# Antibody Fv substitutions against UPF0235 protein DRP83_01880

The target is UPF0235 protein DRP83_01880 from a Planctomycetota bacterium: MKDIDKLDIRDVPGGAVVAVKVTANSSRDKVLGVLGGALKIATATAPERGRANRAIAEILARSLGVSRRDVAVSAGLTSPHKEFTVSGISAGWLREKLEQV

The starting Fv, numbered sequentially along each chain (H: heavy, L: light, no prefix for target residues): VH: EVQLQESGPSLVKPSQTLSLTCSVTGDSVTSRGWSWIRKFPGNKLEYMGYIIINGDTYYHPSLKSRISITRDTSKNQHYLQLSSVTTEDTATYYCANFWGDYWGEGTLVTVSA VL: DIVLTQSPATLSVTPGDSVSLSCRASQSVSNFLHWYQQKSHESPRLLIKYASILDSGIPSRFSGSGSGTDFTLSINSVETEDFGMYFCQQAREDPLTFGGGTKLEIK

The predicted pose of the binder on its target:
Amino acid sequence: MKDIDKLDIRDVPGGAVVAVKVTANSSRDKVLGVLGGALKIATATAPERGRANRAIAEILARSLGVSRRDVAVSAGLTSPHKEFTVSGISAGWLREKLEQV
Amino acid sequence: EVQLQESGPSLVKPSQTLSLTCSVTGDSVTSRGWSWIRKFPGNKLEYMGYIIINGDTYYHPSLKSRISITRDTSKNQHYLQLSSVTTEDTATYYCANFWGDYWGEGTLVTVSA
Amino acid sequence: DIVLTQSPATLSVTPGDSVSLSCRASQSVSNFLHWYQQKSHESPRLLIKYASILDSGIPSRFSGSGSGTDFTLSINSVETEDFGMYFCQQAREDPLTFGGGTKLEIK
């Protein structure tokens, strides 16, 4: 994935946090790439906040090969600019996995 | 569904090592982070430490000379060892996943001569 | 270590009342603050994660707010099953720490 070294990922206790920008391009669910330090993710799910957050968490879990239960929105609940926390992995591991997407 | 069960002694003598087991069903012990938390008399909670998926451990600084958290994939269990116990280690001990949405029932451990 | 100070220590209410419980951090924890309920002889139960996100299966009468250093757990129209201990826990930096708790009891 282009510009993965510019993606804002940081370690926190028990996991890592990744910055996400949600894109309301609803043709399909997809990781679009890195822009402005954030991982851009498109979702076909309706822009209702609770549903979009669940969809993004599922896309991230699938892209990283981790359980959906280990991925949660942790900031920006009502904003297209979000943070997601992934449990049980480091920021370095998360960056390596996303490189291969 | 994930289920957790603590097991181990309910009575330990001062200076001995407290050894507790958390048995995990419904998921692999290596697919999640796991935590040990204890509740002292008087309703104080202490986050003792945790182990993450890659096996790295993090311990409360006041315990780090005495605590060990490990796991066994063949038995699907994770463990707490606390060495050199004193009566101040008397507490109810819980295992939990790191997210904190699955907990064992807790086990009361009394340290007494 | 980040110290979490909960107030009040005890809150006596009648079912149907609405209440707020305070948690204050000694330094910013951003939104990395969780709330737990613990009833007598039970294990802790996660209520709120990341300051404001209800955990699955938690009744909508519970809500959380705040960021940085000041956090509030609110219970709208307390039910008899809600009495017990409430703890905040920060997840911003190691060591992870709990507040001292608030006891919610029947008046």

Every structure and binding outcome here comes from computation rather than experiment.

## L:I53→V / L:A91→H

This variant ranked far worse than the starting sequence, and its complex could not be modelled with confidence. L:I53 in CDR-L2 had packed against V73 and L77, while L:A91 in CDR-L3 only grazed P13. Valine may have shortened a hydrophobic contact, or histidine may have crowded its neighbours.

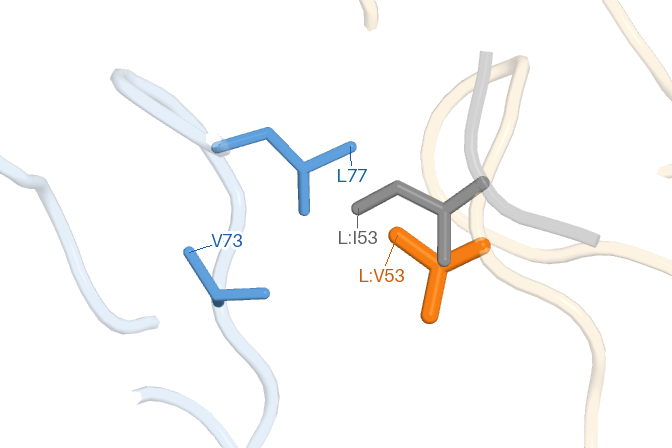
L:I53→V beside V73 and L77, with the old side chain gray, the new one orange and target residues blue. These views use one predicted model apiece and draw its polar contacts as dashes; some don't hold up in repeat predictions, and the text doesn't count them.

## H:N54→E / H:W99→N

The pair was predicted to be strongly beneficial and became the parent sequence. In CDR-H2, H:N54 had hardly reached G88, whereas the longer glutamate hydrogen-bonded to both the backbone and side chain of S90 and lay against W93.

In CDR-H3, asparagine gave up the tryptophan's packing on D70, A72, T85 and S87, but kept a hydrogen bond to the R69 backbone and added one to S87. H:Y102 also settled against R69. Well-placed polar groups seemed to serve better than bulk here, though neither substitution was tested alone.

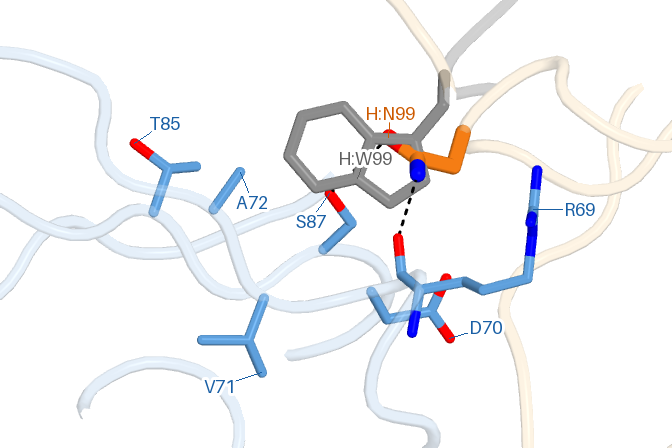
H:W99→N among R69, D70, A72, T85 and S87.

## H:I53→Q / H:N97→K

These substitutions ranked far below the new parent sequence, with no reliable binding mode. H:I53 had formed a backbone-to-backbone hydrogen bond with G88 and packed on G88 and I89, a nonpolar contact that glutamine may suit poorly. H:N97 had been only marginally near D70, and any attraction between lysine and that acid did not rescue the variant.

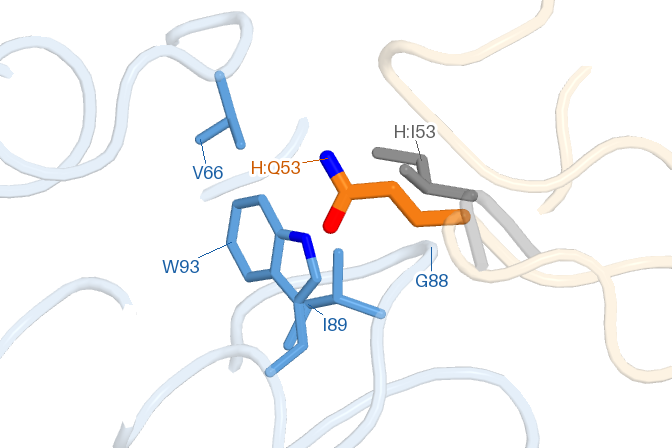
H:I53→Q laid onto the parent's pose, near G88, I89 and W93.

## H:I52→M / L:Y50→E / L:R92→S / L:E93→D

The prediction was strongly deleterious. Methionine extended the H:I52 contacts from G14 and G88 to I89 and S90, and H:R32 gained a hydrogen bond to S67. However, glutamate largely lost the packing of L:Y50 on A72, S74 and T85. The two CDR-L3 positions stayed at the fringe of P13.

Elsewhere, H:N99 lost its bond to R69, L:F32 left V12, and H:D101 came near the like-charged D70. Removing the tyrosine ring may have unsettled the wider interface.

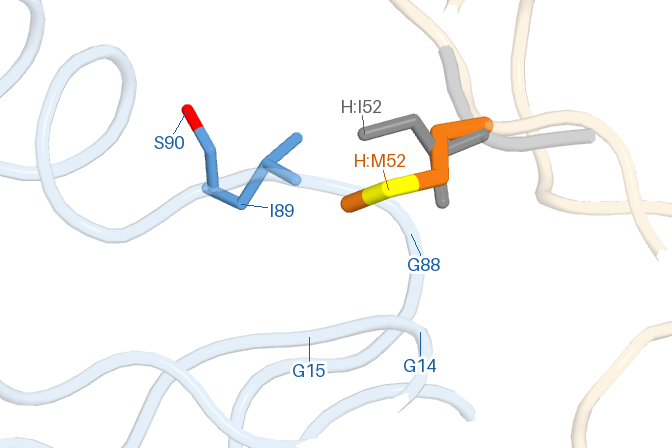
H:I52→M with G14, G88, I89 and S90.

## L:A91→W / L:D94→V

This variant ranked worse. Tryptophan reached V12 and T85, which alanine had not, and valine kept the aspartate's contact with P13. Meanwhile H:F98 came off P13 and L:F32 off V17, suggesting that the large ring made its contacts at the expense of existing ones.

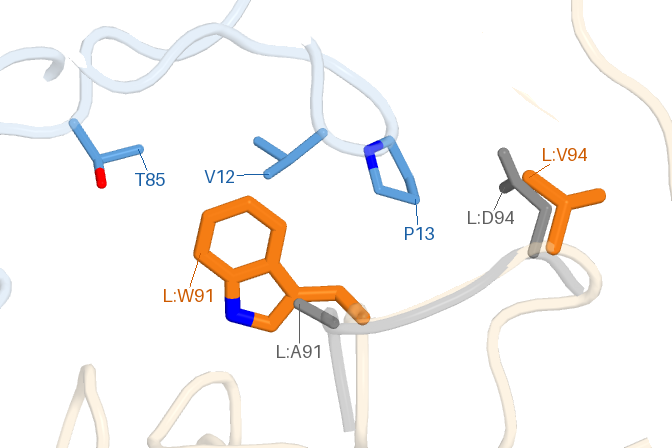
L:A91→W and L:D94→V around V12, P13 and T85.

## H:Y50→L / H:I52→L / H:E54→M / L:S56→Q

Together these were predicted to be deleterious. Leucine could not reproduce the hydrogen bond from H:Y50 to the G14 backbone, and methionine packed on I89 and W93 without the glutamate's bonds to S90. H:L52 retained G14 and G88, and L:Q56 gained a hydrogen bond to R69, apparently too little compensation.

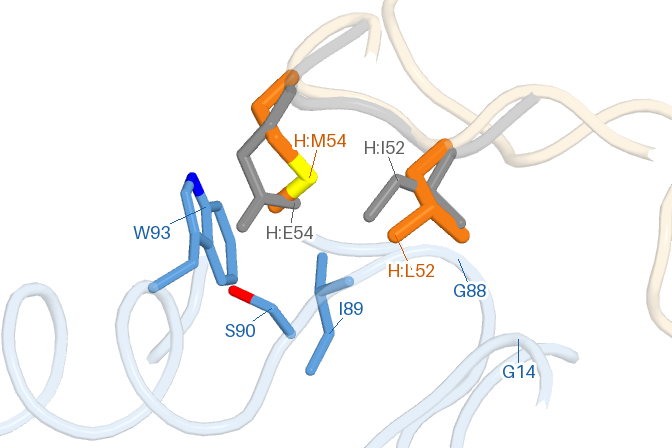
H:I52→L and H:E54→M alongside G14, G88, I89, S90 and W93.

## H:Y50→E / H:F98→N / L:S52→Y / L:E93→D

The ranking fell steeply, and the variant had no dependable placement on the target. H:Y50 and H:F98 had covered the P13–G14 loop, where proline and glycine offer good surfaces for aromatic rings. Losing both rings was a likelier cause than the light-chain changes, at positions that only skimmed L77 and P13.

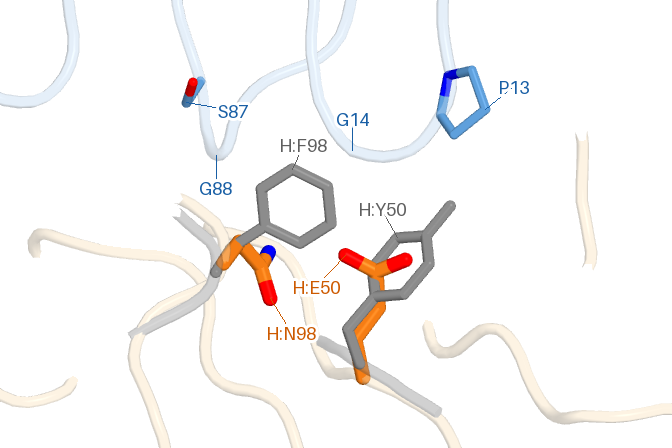
H:Y50→E and H:F98→N superimposed on the parent's pose, by P13, G14, S87 and G88.

## H:R32→F / H:I53→V / H:E54→F / L:R92→V

This set also ranked far worse, leaving the binding geometry uncertain. Phenylalanine could replace neither the salt bridge from H:R32 in CDR-H1 to D70 nor the hydrogen bonds from H:E54 to S90. Valine also shortened the side chain facing G88 and I89, while L:R92 had little contact to lose.

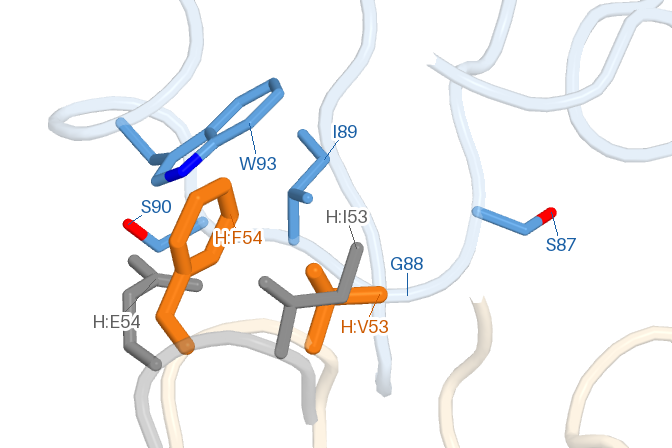
H:E54→F and H:I53→V laid onto the parent's pose, near G88, I89, S90 and W93.

## H:E54→Y / H:D101→L

A large deleterious effect was predicted. Tyrosine rested on S90 but lost the hydrogen bonds and the W93 contact. Leucine still packed on R69 but could not form the aspartate's salt bridge. H:R32 picked up a bond to S67, yet keeping the surfaces in contact evidently did not make up for the two carboxylates.

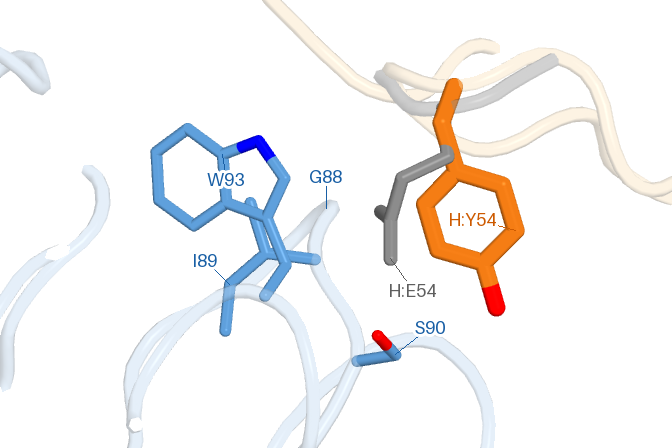
H:E54→Y with G88, I89, S90 and W93.

## H:R32→G / H:I53→L / H:E54→N / H:F98→Y

The variant ranked far worse and yielded no trustworthy complex. Glycine removed the charge paired with D70, and H:54 reverted to the asparagine that had not reached S90 in the starting design. The conservative changes facing G88–I89 and P13–G14 could not be judged separately.

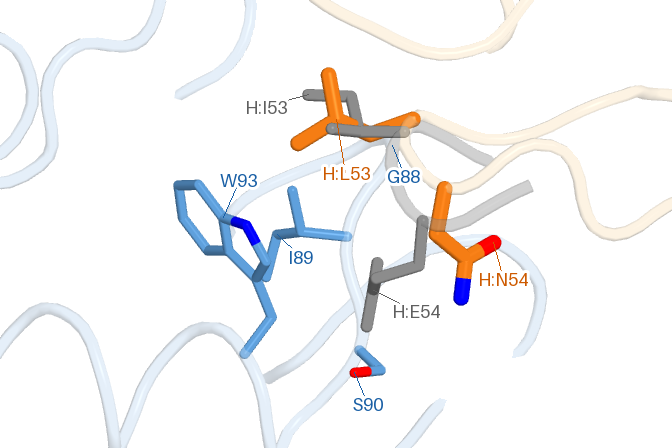
H:I53→L and H:E54→N near G88, I89, S90 and W93.

## H:I52→V / H:E54→K

These two were predicted to be deleterious. The shorter valine kept G14 but lost G88. Lysine still lay against W93 but made no hydrogen bonds to S90, which suggests that this site rewards a hydrogen-bond acceptor as well as length.

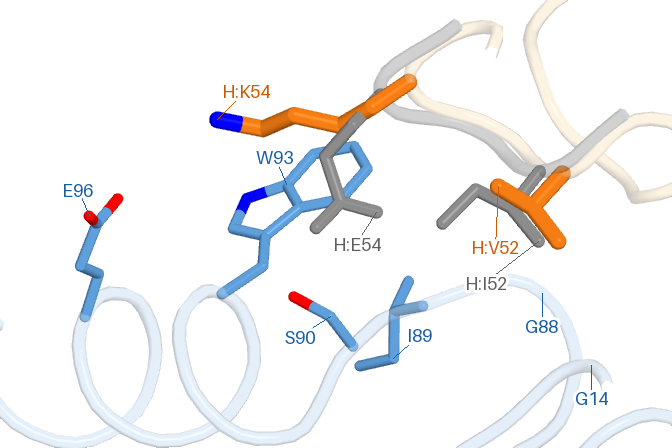
H:E54→K and H:I52→V with G14, G88, S90, W93 and E96.

## H:I53→V / L:L96→K

This pair ranked far worse despite modest contact changes. Valine kept the backbone hydrogen bond to G88 and the I89 contact, losing only the packing on G88. Lysine still touched P13, and H:F98 gained S87. Burying a charge beside P13 may have been costly, but the contacts alone did not explain so large a drop.

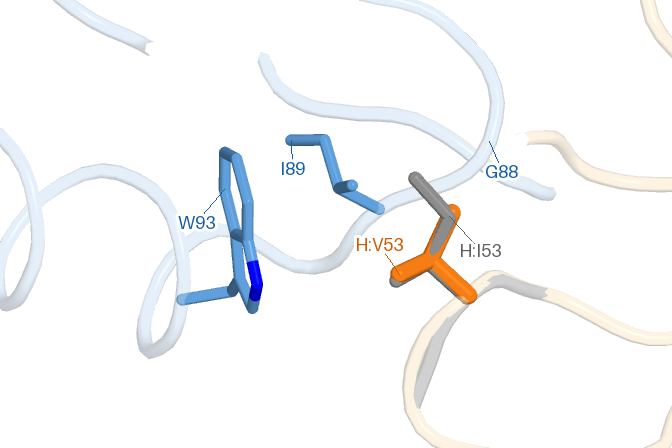
H:I53→V beside G88, I89 and W93.

## H:E54→L / L:S56→Y / L:E93→Y / L:L96→W

The computed effect was strongly deleterious, with no convincing docked arrangement. Leucine removed the carboxylate that had bonded to S90. The light chain gained aromatic bulk at the edges of R69 and P13, and tryptophan may have been too large where L:L96 had packed on P13.

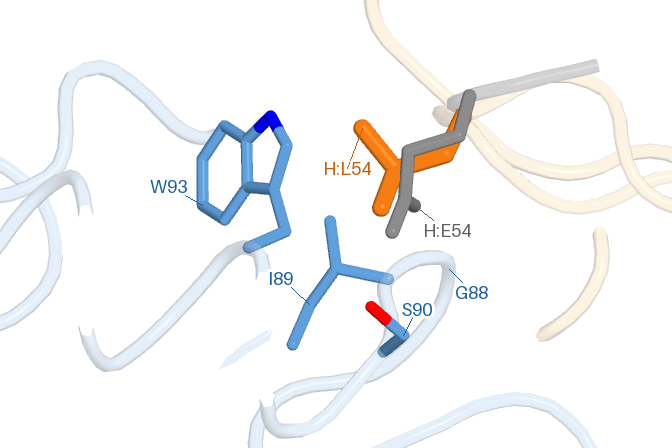
H:E54→L overlaid on the parent's pose, near G88, I89, S90 and W93.

## H:I53→E / L:K49→M / L:S52→Y / L:S56→E

This variant fell far below the parent sequence, and its position on the target was unresolved. The framework residue L:K49 and the two CDR-L2 serines had made only glancing contact with A72, L77 and R69, respectively. The more obvious suspect was a charge replacing isoleucine against G88 and I89.

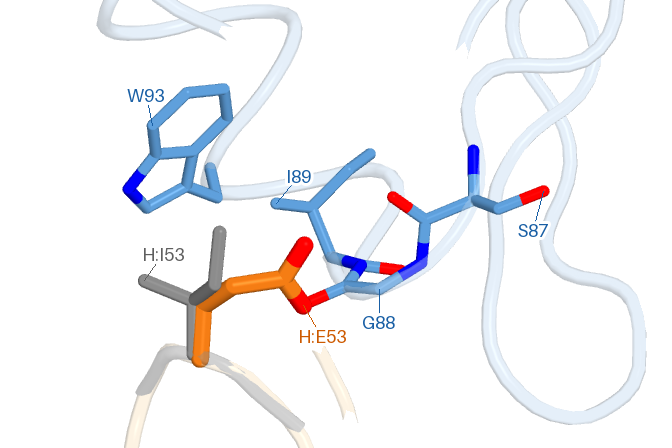
H:I53→E placed on the parent's pose, by S87, G88, I89 and W93.

## H:R32→K / H:E54→L / L:D55→N / L:D94→W

The combination was predicted to be highly deleterious and gave no credible binding mode. Lysine preserved the charge facing D70, though with different reach. Leucine could not hydrogen-bond to S90, asparagine removed the charge that L:D55 had paired with R69, and tryptophan added bulk against P13. Any of these could have contributed.

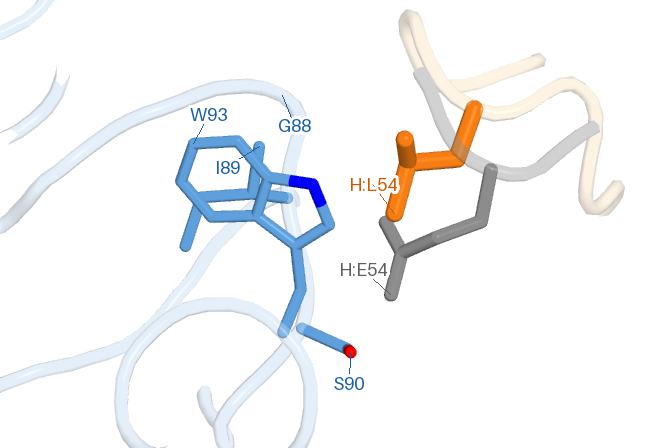
H:E54→L with G88, I89, S90 and W93.

## L:I53→L / L:R92→Y / L:D94→N / L:L96→V

This variant ranked better and became the parent sequence. L:L53 merely brushed A72 and V73, where isoleucine had packed on V73 and L77. Around P13, L:Y92 remained peripheral, L:N94 kept its contact and L:V96 drew back. Since packing thinned, the contacts did not account for the gain, although removing two CDR-L3 charges near the nonpolar proline might have helped.

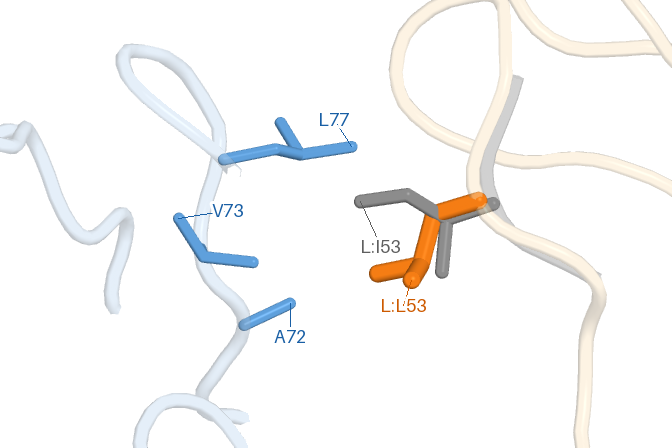
L:I53→L near A72, V73 and L77.

## L:Y50→Q / L:N94→Y

Against the updated parent sequence, this pair ranked far worse and could not be placed with confidence. Glutamine removed the ring lying across A72, S74 and T85, echoing the earlier variant with glutamate there. Tyrosine at L:94 also added bulk against P13, so the cause remained ambiguous.

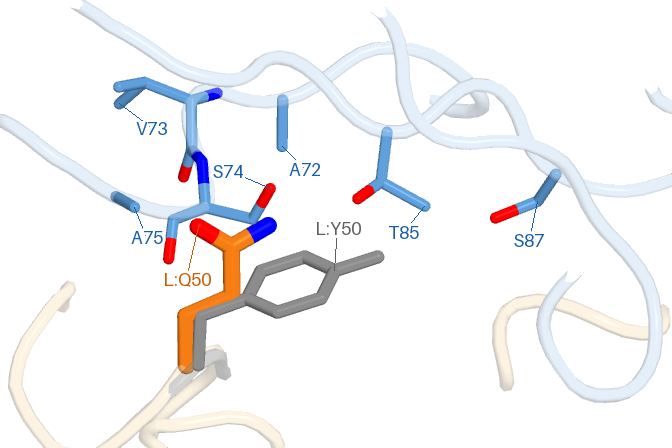
L:Y50→Q laid onto the parent's pose, with A72, S74, T85 and S87.

## What the predictions favor

The best design carried H:N54→E / H:W99→N / L:I53→L / L:R92→Y / L:D94→N / L:L96→V. It ranked far better than the start and had a confidently predicted interface.

Its sequence: VH: EVQLQESGPSLVKPSQTLSLTCSVTGDSVTSRGWSWIRKFPGNKLEYMGYIIIEGDTYYHPSLKSRISITRDTSKNQHYLQLSSVTTEDTATYYCANFNGDYWGEGTLVTVSA VL: DIVLTQSPATLSVTPGDSVSLSCRASQSVSNFLHWYQQKSHESPRLLIKYASLLDSGIPSRFSGSGSGTDFTLSINSVETEDFGMYFCQQAYENPVTFGGGTKLEIK

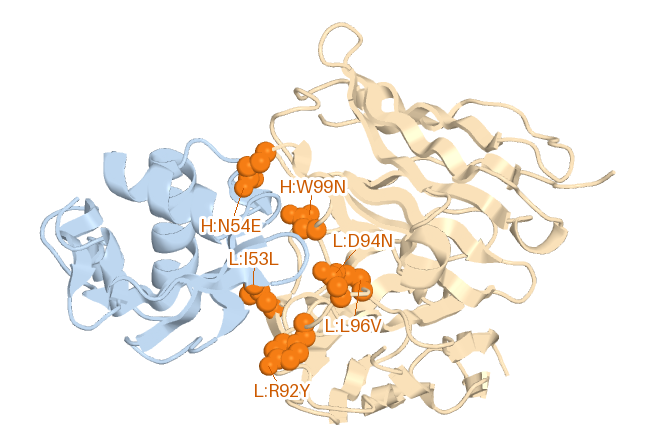
The whole final complex, with the target pale blue, the binder pale orange and side chains that differ from the start as orange spheres.

Every variant combined substitutions, so preferences at single positions are inferences. Along G88–W93, the predictions favored isoleucines at H:52 and H:53, with the latter's backbone bonded to G88, and glutamate at H:54 to hydrogen-bond with S90. At R69 and D70, they favored complementary charges from H:D101 and H:R32, supported by H:Y102 and a small polar H:N99, which in the final model bonded to D70 and the R69 backbone.

Aromatic rings covered much of the rest: H:Y50 and H:F98 on P13–G14, L:F32 on V12 and V17, and L:Y50 on A72, S74 and T85. L:N31 added a hydrogen bond to the S74 backbone, and L:N94 packed on P13.

The predictions argued against replacing H:E54 or H:I53, removing the salt bridges, or trading away the rings at H:50, H:98 and L:50. Near P13, they favored modest, uncharged side chains at L:91, L:94 and L:96, and disfavored variants with large rings at those positions or lysine at L:96.